Researcher: The target is a glutaredoxin family protein from Ignavibacteriota: MENITVYSTTWCGDCRRTKRFLNDRGISFEEIDIDQDPASAQRVIDWSGGRRVIPTIKIDCESKPAAVILHNPPLAALAEVLGL

The starting binder is an antibody Fv, with VH and VL each numbered sequentially: VH: QVQLVQSGAEVKKPGASVKVSCKASGYTFTDDQISWVRQAPGQGIEWMGWIYPGSDHTNYAQKVQGRVTMTTDRSTSTAYMDLRSLRSDDTAVYYCARNKLPDGYDEDDDYGMDVWGQGTTVTVSS VL: DVVMTQSPLSLPVTLGQPASISCRSSQSLLYYSGNNDLNWFQQRPGQSPRRLIYKVSNLASGVPDRFSGSGSGTDFTLKISRVEAEDVGFYYCMQSDNLYSTFGGGTKVEIK

This is the structural model for those sequences.
């Protein structure tokens, strides 16, 4: 079972593209608006090594010890990671 | 038809402020960003920042940070750019442009600064 | 911050001949950085800017197909296959990301 979290903002064009892509494929995800969540904003920055990259996609598999973190990935790369 | 109509020309003295309006029509005002740019006489285009009317978030160019405030009035679909502490080198034509945000993910999906206002001349002189 | 450098600054052309304008970014514009797309604008004398090209090579609606864009990484080109009198004016490249936009310095196209 995979848990997908999309770290985004409402004004972000790339975030809209990514969410639309996931929704069209029936993929469930949690959305976190990092403008409204300073802790999540800092986490995004820490994962990227100092950049506030949006969208950031976190993919947790319950059977694996570490999440996969993708930094504004191309949709083809996102699809590959998700087995689409 | 998407249209941006700006307020008229302004003549100001150094130290004053100016507030330029940009009235949008033909689309849902809260869906997209409004970008502001300026062009001094005989010069290139300088980006000043954007506002997203859906949440009123703004982002300003470093050169004007601290002197500019961008706002919206959703009831009239109007964006405003307020530039304070004017100097003679703020003399320029100021433009608003719709920065259309993506509503799909196709490679040829059309978004970006697709519609521009007619420009507002601001002259700062003693 | 990304700096966009255009060349040439002035481009005198003969009617009916091709023209080419170069734009170089100080950092690579990666395609998965969505809003880092490279755009081209035309500004005729006394007019507002008009978008010609979006996302490197896509022709904006109503723009003649004698205009084309190409490039990747840091180097981008706008071409006019046959210059017409109405093509006189300034041309600007622009990059965007989710936060900032940066224009090139512009290229003046004029008929010699």
């Amino acid at each position: 079972m995979e848990n997908i979290t999309v770290y985004s903002t409402t004004w972000c064009g790339d975030c809209r593209r990514t969410k639309r892509f996931l929704n069209d494929r029936g993929i469930s995800f949690e959305e976190i608006d990092i403008d409204q969540d300073p802790a999540s904003a800092q986490r995004v920055i820490d994962w990227s090594g100092g950049r506030r990259v949006i969208p950031t996609i976190k993919i947790d598999c319950e059977s694996k010890p570490a999440a996969v973190i993708l930094h504004n990935p191309p949709l083809a790369a996102l699809a590959e990671v998700l087995g689409l | 038809q998407v249209q941006l109509v700006q307020s008229g020309a302004e003549v100001k003295k150094p130290g004053a402020s100016v507030k330029v309006s940009c009235k949008a029509s033909g689309y849902t005002f809260t869906d997209d960003q409004i970008s502001w740019v300026r062009q001094a006489p005989g010069q290139g285009i300088e980006w000043m920042g954007w506002i997203y009317p859906g949440s009123d978030h703004t982002n300003y160019a470093q050169k004007v940070q601290g002197r500019v405030t961008m706002t919206t009035d959703r009831s009239t679909s109007t964006a405003y750019m307020d530039l304070r502490s004017l100097r003679s080198d703020d003399t320029a034509v100021y433009y608003c442009a719709r920065n259309k945000l993506p509503d799909g993910y196709d490679e040829d999906d059309d978004y970006g600064m697709d519609v521009w206002g007619q420009g507002t001349t601001v002259t700062v002189s003693s | 911050d990304v700096v966009m450098t255009q060349s040439p600054l002035s481009l005198p052309v003969t009617l009916g001949q091709p023209a080419s304008i170069s734009c170089r970014s100080s950092q690579s514009l990666l395609y998965y950085s969505g809003n880092n797309d490279l755009n081209w604008f035309q500004q005729r004398p006394g007019q507002s800017p008009r978008r010609l090209i979006y996302k490197v090579s896509n022709l904006a609606s109503g723009v003649p197909d004698r205009f084309s864009g190409s490039g990747s990484g840091t180097d981008f080109t706008l071409k006019i296959s046959r210059v017409e009198a109405e093509d006189v004016g300034f041309y600007y490249c622009m990059q965007s990301d989710n936060l900032y936009s940066t224009f090139g310095g512009g290229t003046k196209v004029e008929i010699k």

Where do they meet?

Modeller: The site includes the target's T10 to D14 stretch, helix residues R16 to R25, D35, and the segments R51 to I54 and N72 to L75. VH W50, VH Y52, VH H57 and VL L99 surround target W11. CDR-H3 lies along the helix, while VL reaches target D14, I54 and N72. Every structure here, and every gain, loss or neutral effect, is a computational estimate rather than a measurement.

Researcher: What is the expected affinity change for the mutant with VH P102S and VL N98H?

Modeller: A large decrease. Originally, VH P102 rests against target G13 and R17, while VL N98 contacts target D14 and hydrogen bonds to the backbone of I54. The mutant cannot be placed reliably, so its contacts are unknown. Losing proline's rigidity or accommodating a bulkier histidine could be responsible. The starting Fv remains the working design.

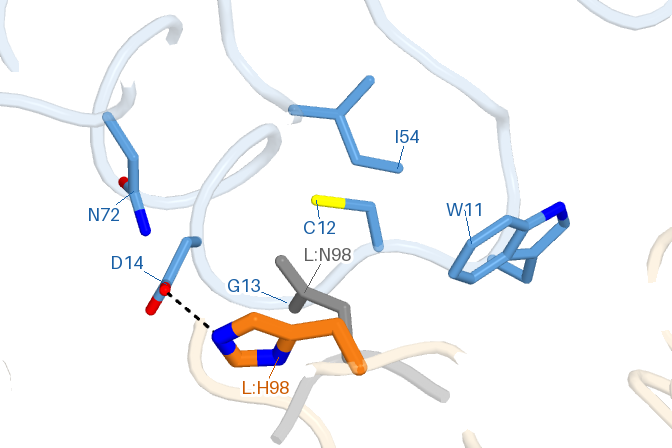
VL N98H near target D14 and I54, with the old side chain gray, the new one orange and target residues blue. Dashes in these pictures mark polar contacts in a single prediction; some don't hold up in repeat predictions, and the text doesn't count them.

Researcher: Is predicted binding better after VL L99E, or not?

Modeller: Better, yes. In CDR-L3, glutamate keeps leucine's contact with target W11 and adds a salt bridge to target R52. Its methylene groups can apparently lie against the ring while its carboxylate reaches the arginine. This mutant becomes the working design.

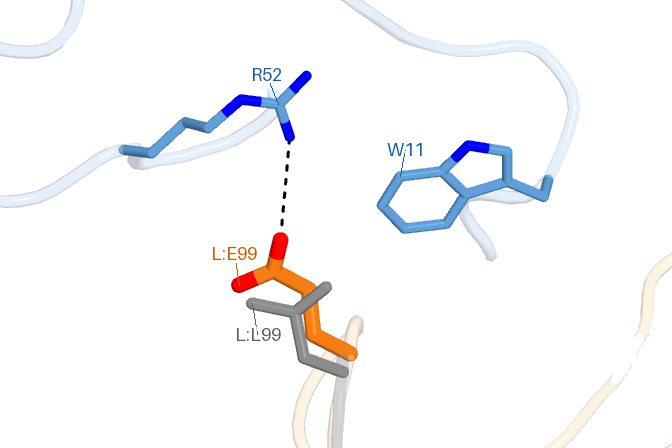
VL L99E with target W11 and R52.

Researcher: What is the expected binding outcome of VH D103E with VH Y105L, both in CDR-H3?

Modeller: Probably greatly diminished binding, so neither is kept. VH 103 bonds to target R20 through its backbone with either side chain. At VH 105, leucine still touches target R20, F21 and L75, but loses tyrosine's packing against D24 and its hydrogen bonds to D24 and R25. That is a plausible cause, though the pair doesn't isolate it.

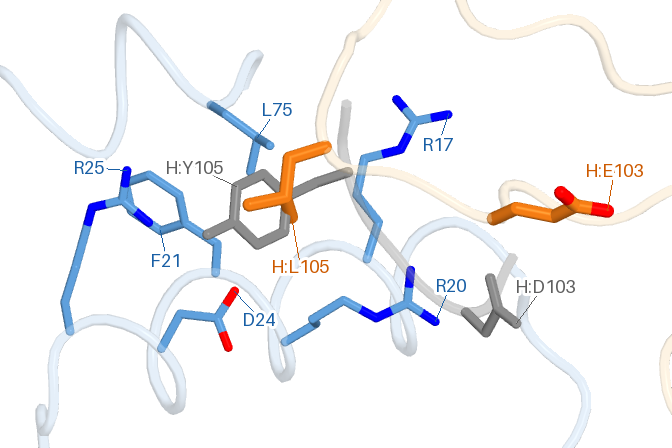
VH Y105L and VH D103E with target R20, F21, D24, R25 and L75.

Researcher: What affinity change is expected for VH W50Y?

Modeller: A decrease. This CDR-H2 position lies against target W11 before and after, and VH H57 even gains a hydrogen bond to that tryptophan. The smaller ring may cover it less effectively. The working design keeps VH W50.

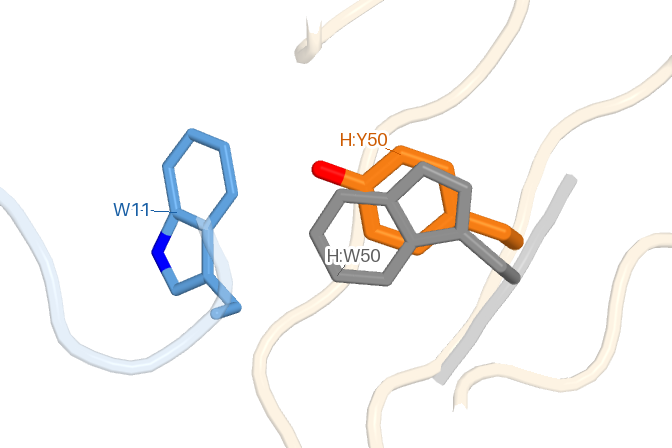
VH W50Y beside target W11.

Researcher: Does VH D31G improve predicted binding, or not?

Modeller: Not better; about the same. This CDR-H1 residue hydrogen bonds to target R16 through its backbone, which glycine does too, so the aspartate side chain seems dispensable. The mutation isn't carried forward.

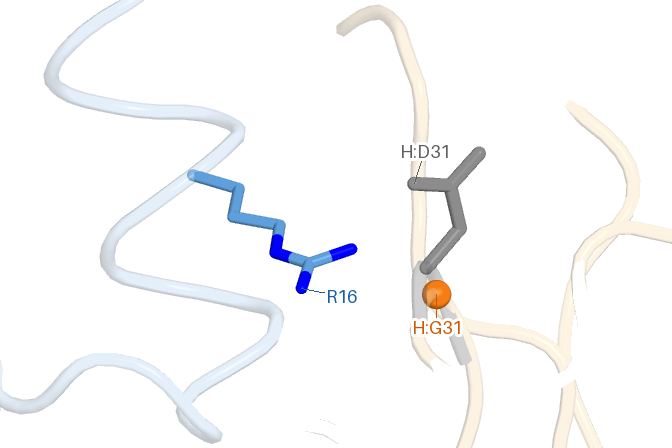
VH D31G beside target R16.

Researcher: What binding outcome is expected from VH Y52L with VL Y31S?

Modeller: Probably diminished binding. In CDR-H2, VH Y52 contacts target T10 and W11 and hydrogen bonds to R16, whereas leucine keeps only the W11 contact. In CDR-L1, serine gives up the packing of VL Y31 against target R51. Either loss could matter, and both mutations are dropped.

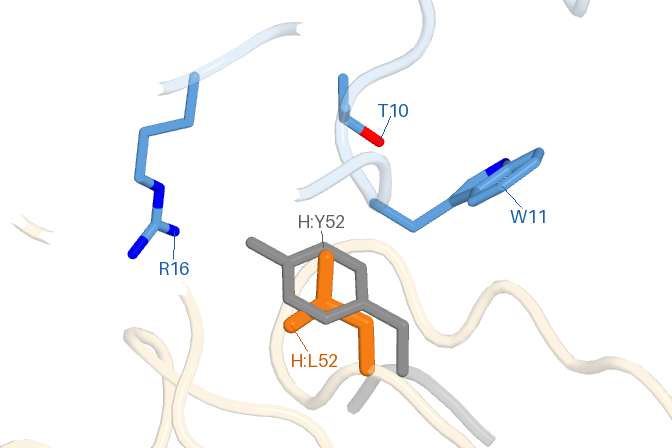
VH Y52L with target T10, W11 and R16.

Researcher: What is the expected affinity change for VH D31E with VH D32M?

Modeller: A decrease, which the contacts at these positions don't explain. The backbone bond from VH 31 to target R16 persists, and VH 32 has no consistent target partner in either form. Elsewhere, VH L101 loses contact with target W11, while VH H57 gains a hydrogen bond to target D35. The working design stands.

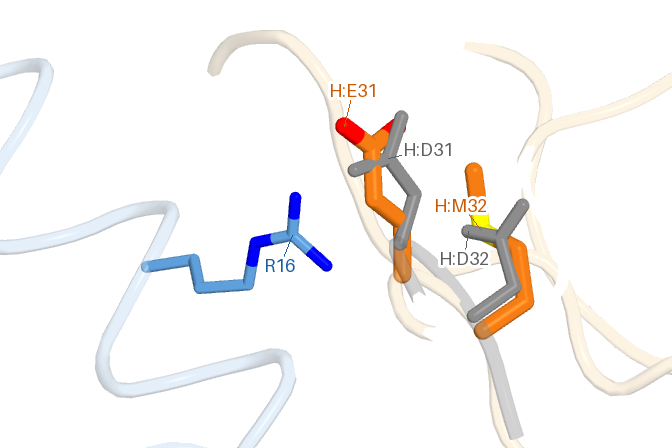
VH D31E and VH D32M with target R16.

Researcher: Is modelled binding better after VH D32H with VH Y111W?

Modeller: No, it's essentially unchanged. VH 32 still doesn't engage the target. In CDR-H3, tryptophan at VH 111 keeps tyrosine's contact with target R17 and extends to G13, but the added contact brings the pair no clear advantage. Neither is adopted.

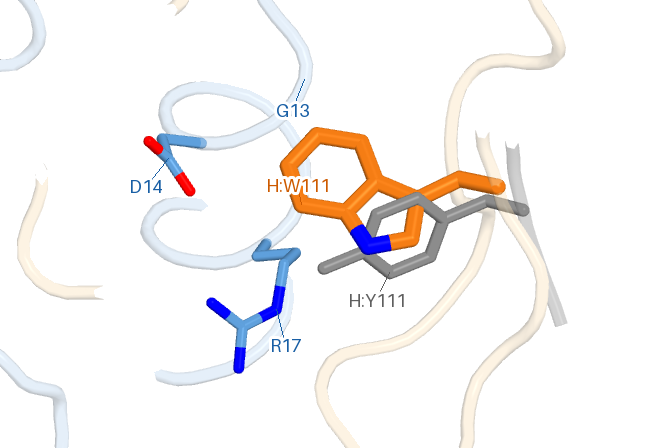
VH Y111W with target G13, D14 and R17.

Researcher: What is the expected binding outcome of VH Y105N?

Modeller: Probably weaker binding. Asparagine retains contact with target R20 and F21 and a hydrogen bond to D24, but loses the packing against D24 and L75 and the bond to R25. Taken with the leucine mutant, this suggests that the patch suits a broad ring with a polar tip, and each replacement supplies only part of that. Tyrosine stays.

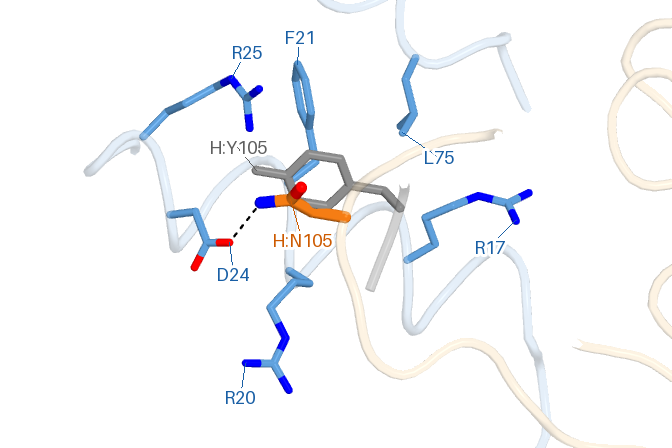
VH Y105N with target R20, F21, D24, R25 and L75.

Researcher: How is affinity expected to change with VH Y111R and VL G34A?

Modeller: No change to speak of. Arginine trades tyrosine's packing against target R17 for a salt bridge to target D14, but also puts a positive charge near R17, so attraction and repulsion may cancel. In CDR-L1, VL G34 only grazes target P74, and alanine makes no lasting contact. The pair is set aside.

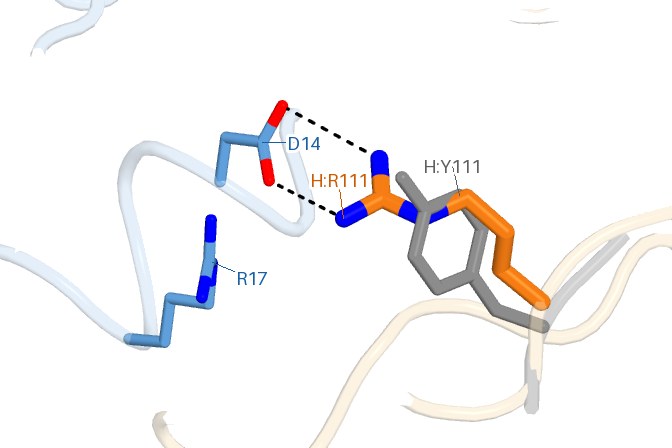
VH Y111R with target D14 and R17, the old binder overlaid on the new pose.

Researcher: Is predicted binding better after VH L101Y, or not?

Modeller: It's worse. In the working design, this CDR-H3 leucine sits against target W11 and R16. Tyrosine contacts target G13 instead, while VH P102 loses that contact and VH Y105 loses its bond to target R25. The larger ring seems to shift the loop, and leucine is retained.

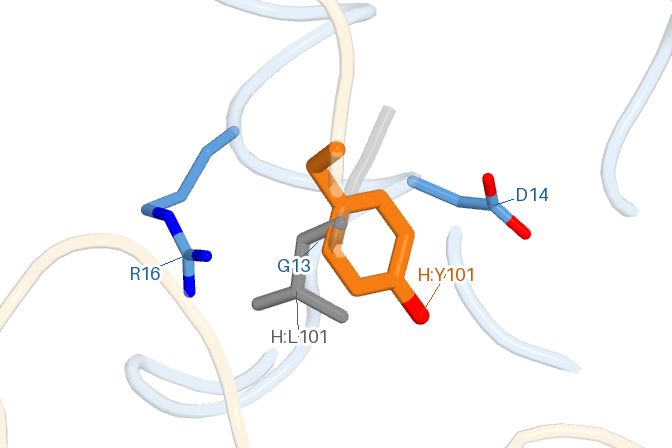
VH L101Y with target G13, D14 and R16, the old binder overlaid on the new pose.

Researcher: What binding outcome is expected for VH H57L?

Modeller: Probably much weaker binding. This CDR-H2 histidine lies against target W11 and, in some of the structures, hydrogen bonds to target D35. Leucine offers neither a flat ring nor polar side-chain atoms, which may be the trouble, but the mutant's placement is too uncertain to tell. Histidine stays.

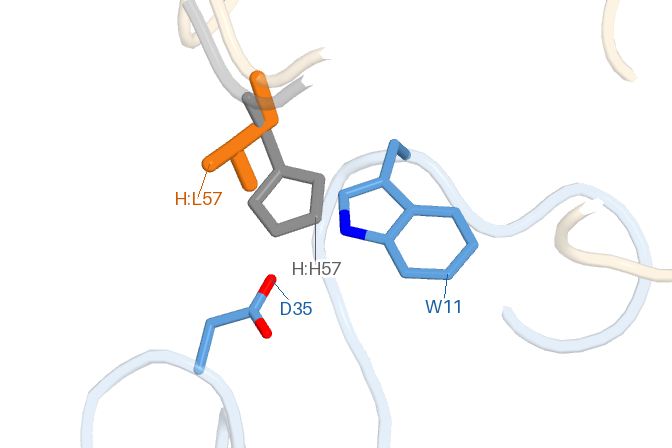
VH H57L with target W11 and D35.

Researcher: What is the expected affinity change when VH W50Y comes with VL S33L?

Modeller: A decrease. The tyrosine now only skims target W11. In CDR-L1, serine's faint contacts with target N72 and P74 give way to leucine's faint contacts with D14 and N72. VH W50Y is unfavorable alone, and the leucine doesn't rescue it, so neither is kept.

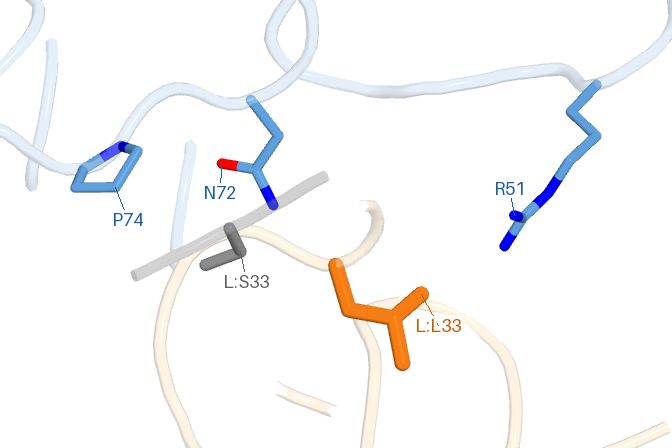
VL S33L with target R51, N72 and P74.

Researcher: Is predicted binding better after VH Q33L with VL G34P, or not?

Modeller: Better, yes. Where glycine only brushes target P74, proline fits against N72, P73 and P74. Its ring adds nonpolar surface and may stiffen CDR-L1. In CDR-H1, leucine gives up glutamine's hydrogen bond to the backbone of target W11 and makes only marginal contact. The contacts point toward proline, but neither mutation appears alone, so credit stays with the pair. Both join the working design.

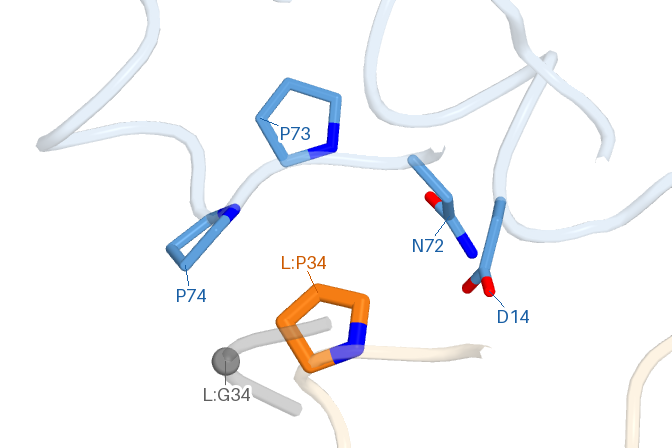
VL G34P with target N72, P73 and P74.

Researcher: What is the expected binding outcome of VL Y32Q with VL N98Y?

Modeller: Probably unchanged binding. At VL 32, glutamine exchanges tyrosine's contacts with target R51 and V53 for hydrogen bonds to the backbones of R52 and I54, keeping its own backbone bond to N72. At VL 98, tyrosine loses asparagine's contacts with target C12 and D14. Elsewhere, VH S55 picks up target T10 and VL P34 loses some packing. Gains may offset losses, and the working design stands.

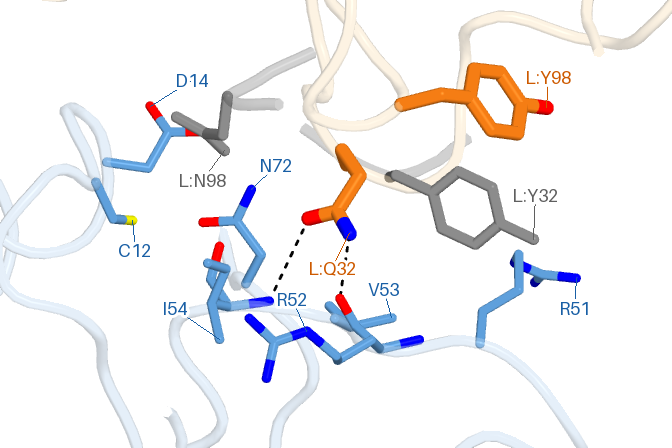
VL Y32Q and VL N98Y with target C12, D14, R51 to I54 and N72.

Researcher: What affinity change is expected for VH Y111D with VL Y31Q?

Modeller: An increase. Neither tyrosine holds a steady target contact in the current working design. Aspartate at VH 111 forms a salt bridge with target R17, while glutamine at VL 31 remains unengaged. Charge pairing is a reasonable explanation, consistent with the lack of gain in the mutants carrying tryptophan or arginine there, although VL Y31Q may contribute. Both are kept.

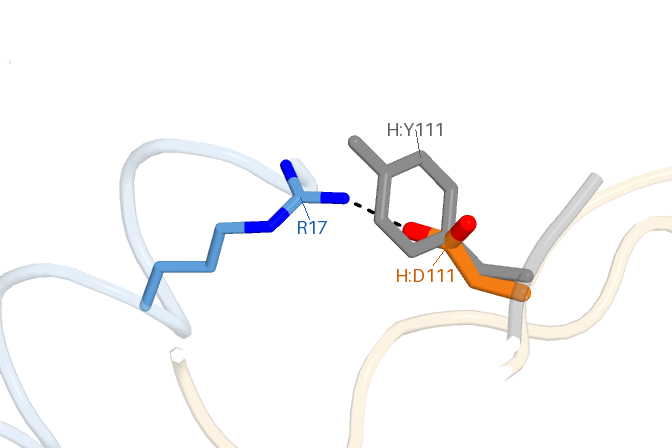
VH Y111D beside target R17.

Researcher: Which design comes out best overall?

Modeller: The one carrying VH Q33L, VH Y111D, VL Y31Q, VL G34P and VL L99E. It is predicted to bind far better than the starting Fv, and its interface is modelled with confidence. Its sequence is: VH: QVQLVQSGAEVKKPGASVKVSCKASGYTFTDDLISWVRQAPGQGIEWMGWIYPGSDHTNYAQKVQGRVTMTTDRSTSTAYMDLRSLRSDDTAVYYCARNKLPDGYDEDDDDGMDVWGQGTTVTVSS VL: DVVMTQSPLSLPVTLGQPASISCRSSQSLLQYSPNNDLNWFQQRPGQSPRRLIYKVSNLASGVPDRFSGSGSGTDFTLKISRVEAEDVGFYYCMQSDNEYSTFGGGTKVEIK

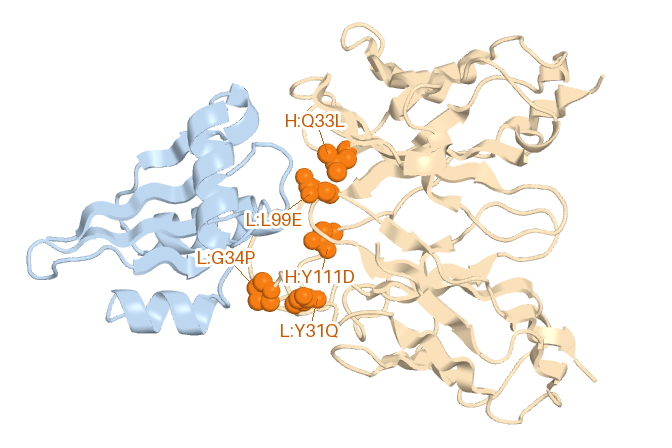
The whole final complex, with the target pale blue, the binder pale orange and side chains that differ from the start as orange spheres.

Researcher: So what does this target want from a binder?

Modeller: The predictions favor aromatic rings around target W11, supplied by VH W50, VH Y52 and VH H57, with leucine at VH 101 alongside. On the helix, they favor tyrosine at VH 105, which reaches target F21 and L75 while hydrogen bonding to D24 and R25.

Around that core, they favor acidic side chains facing the target's arginines, with VL E99 at target R52 and VH D111 at target R17, and a proline at VL 34 against target N72 to P74. Of these, only VL E99 is supported by a single mutation.

They give no reward for the mutants with tryptophan or arginine at VH 111, and they counsel caution about changing VH P102 and VL N98 together, or pairing VH D31E with VH D32M. Above all, they argue against shrinking or removing the rings around target W11, putting a bulky ring at VH 101, or replacing VH Y105 with a smaller side chain that is only nonpolar or only polar.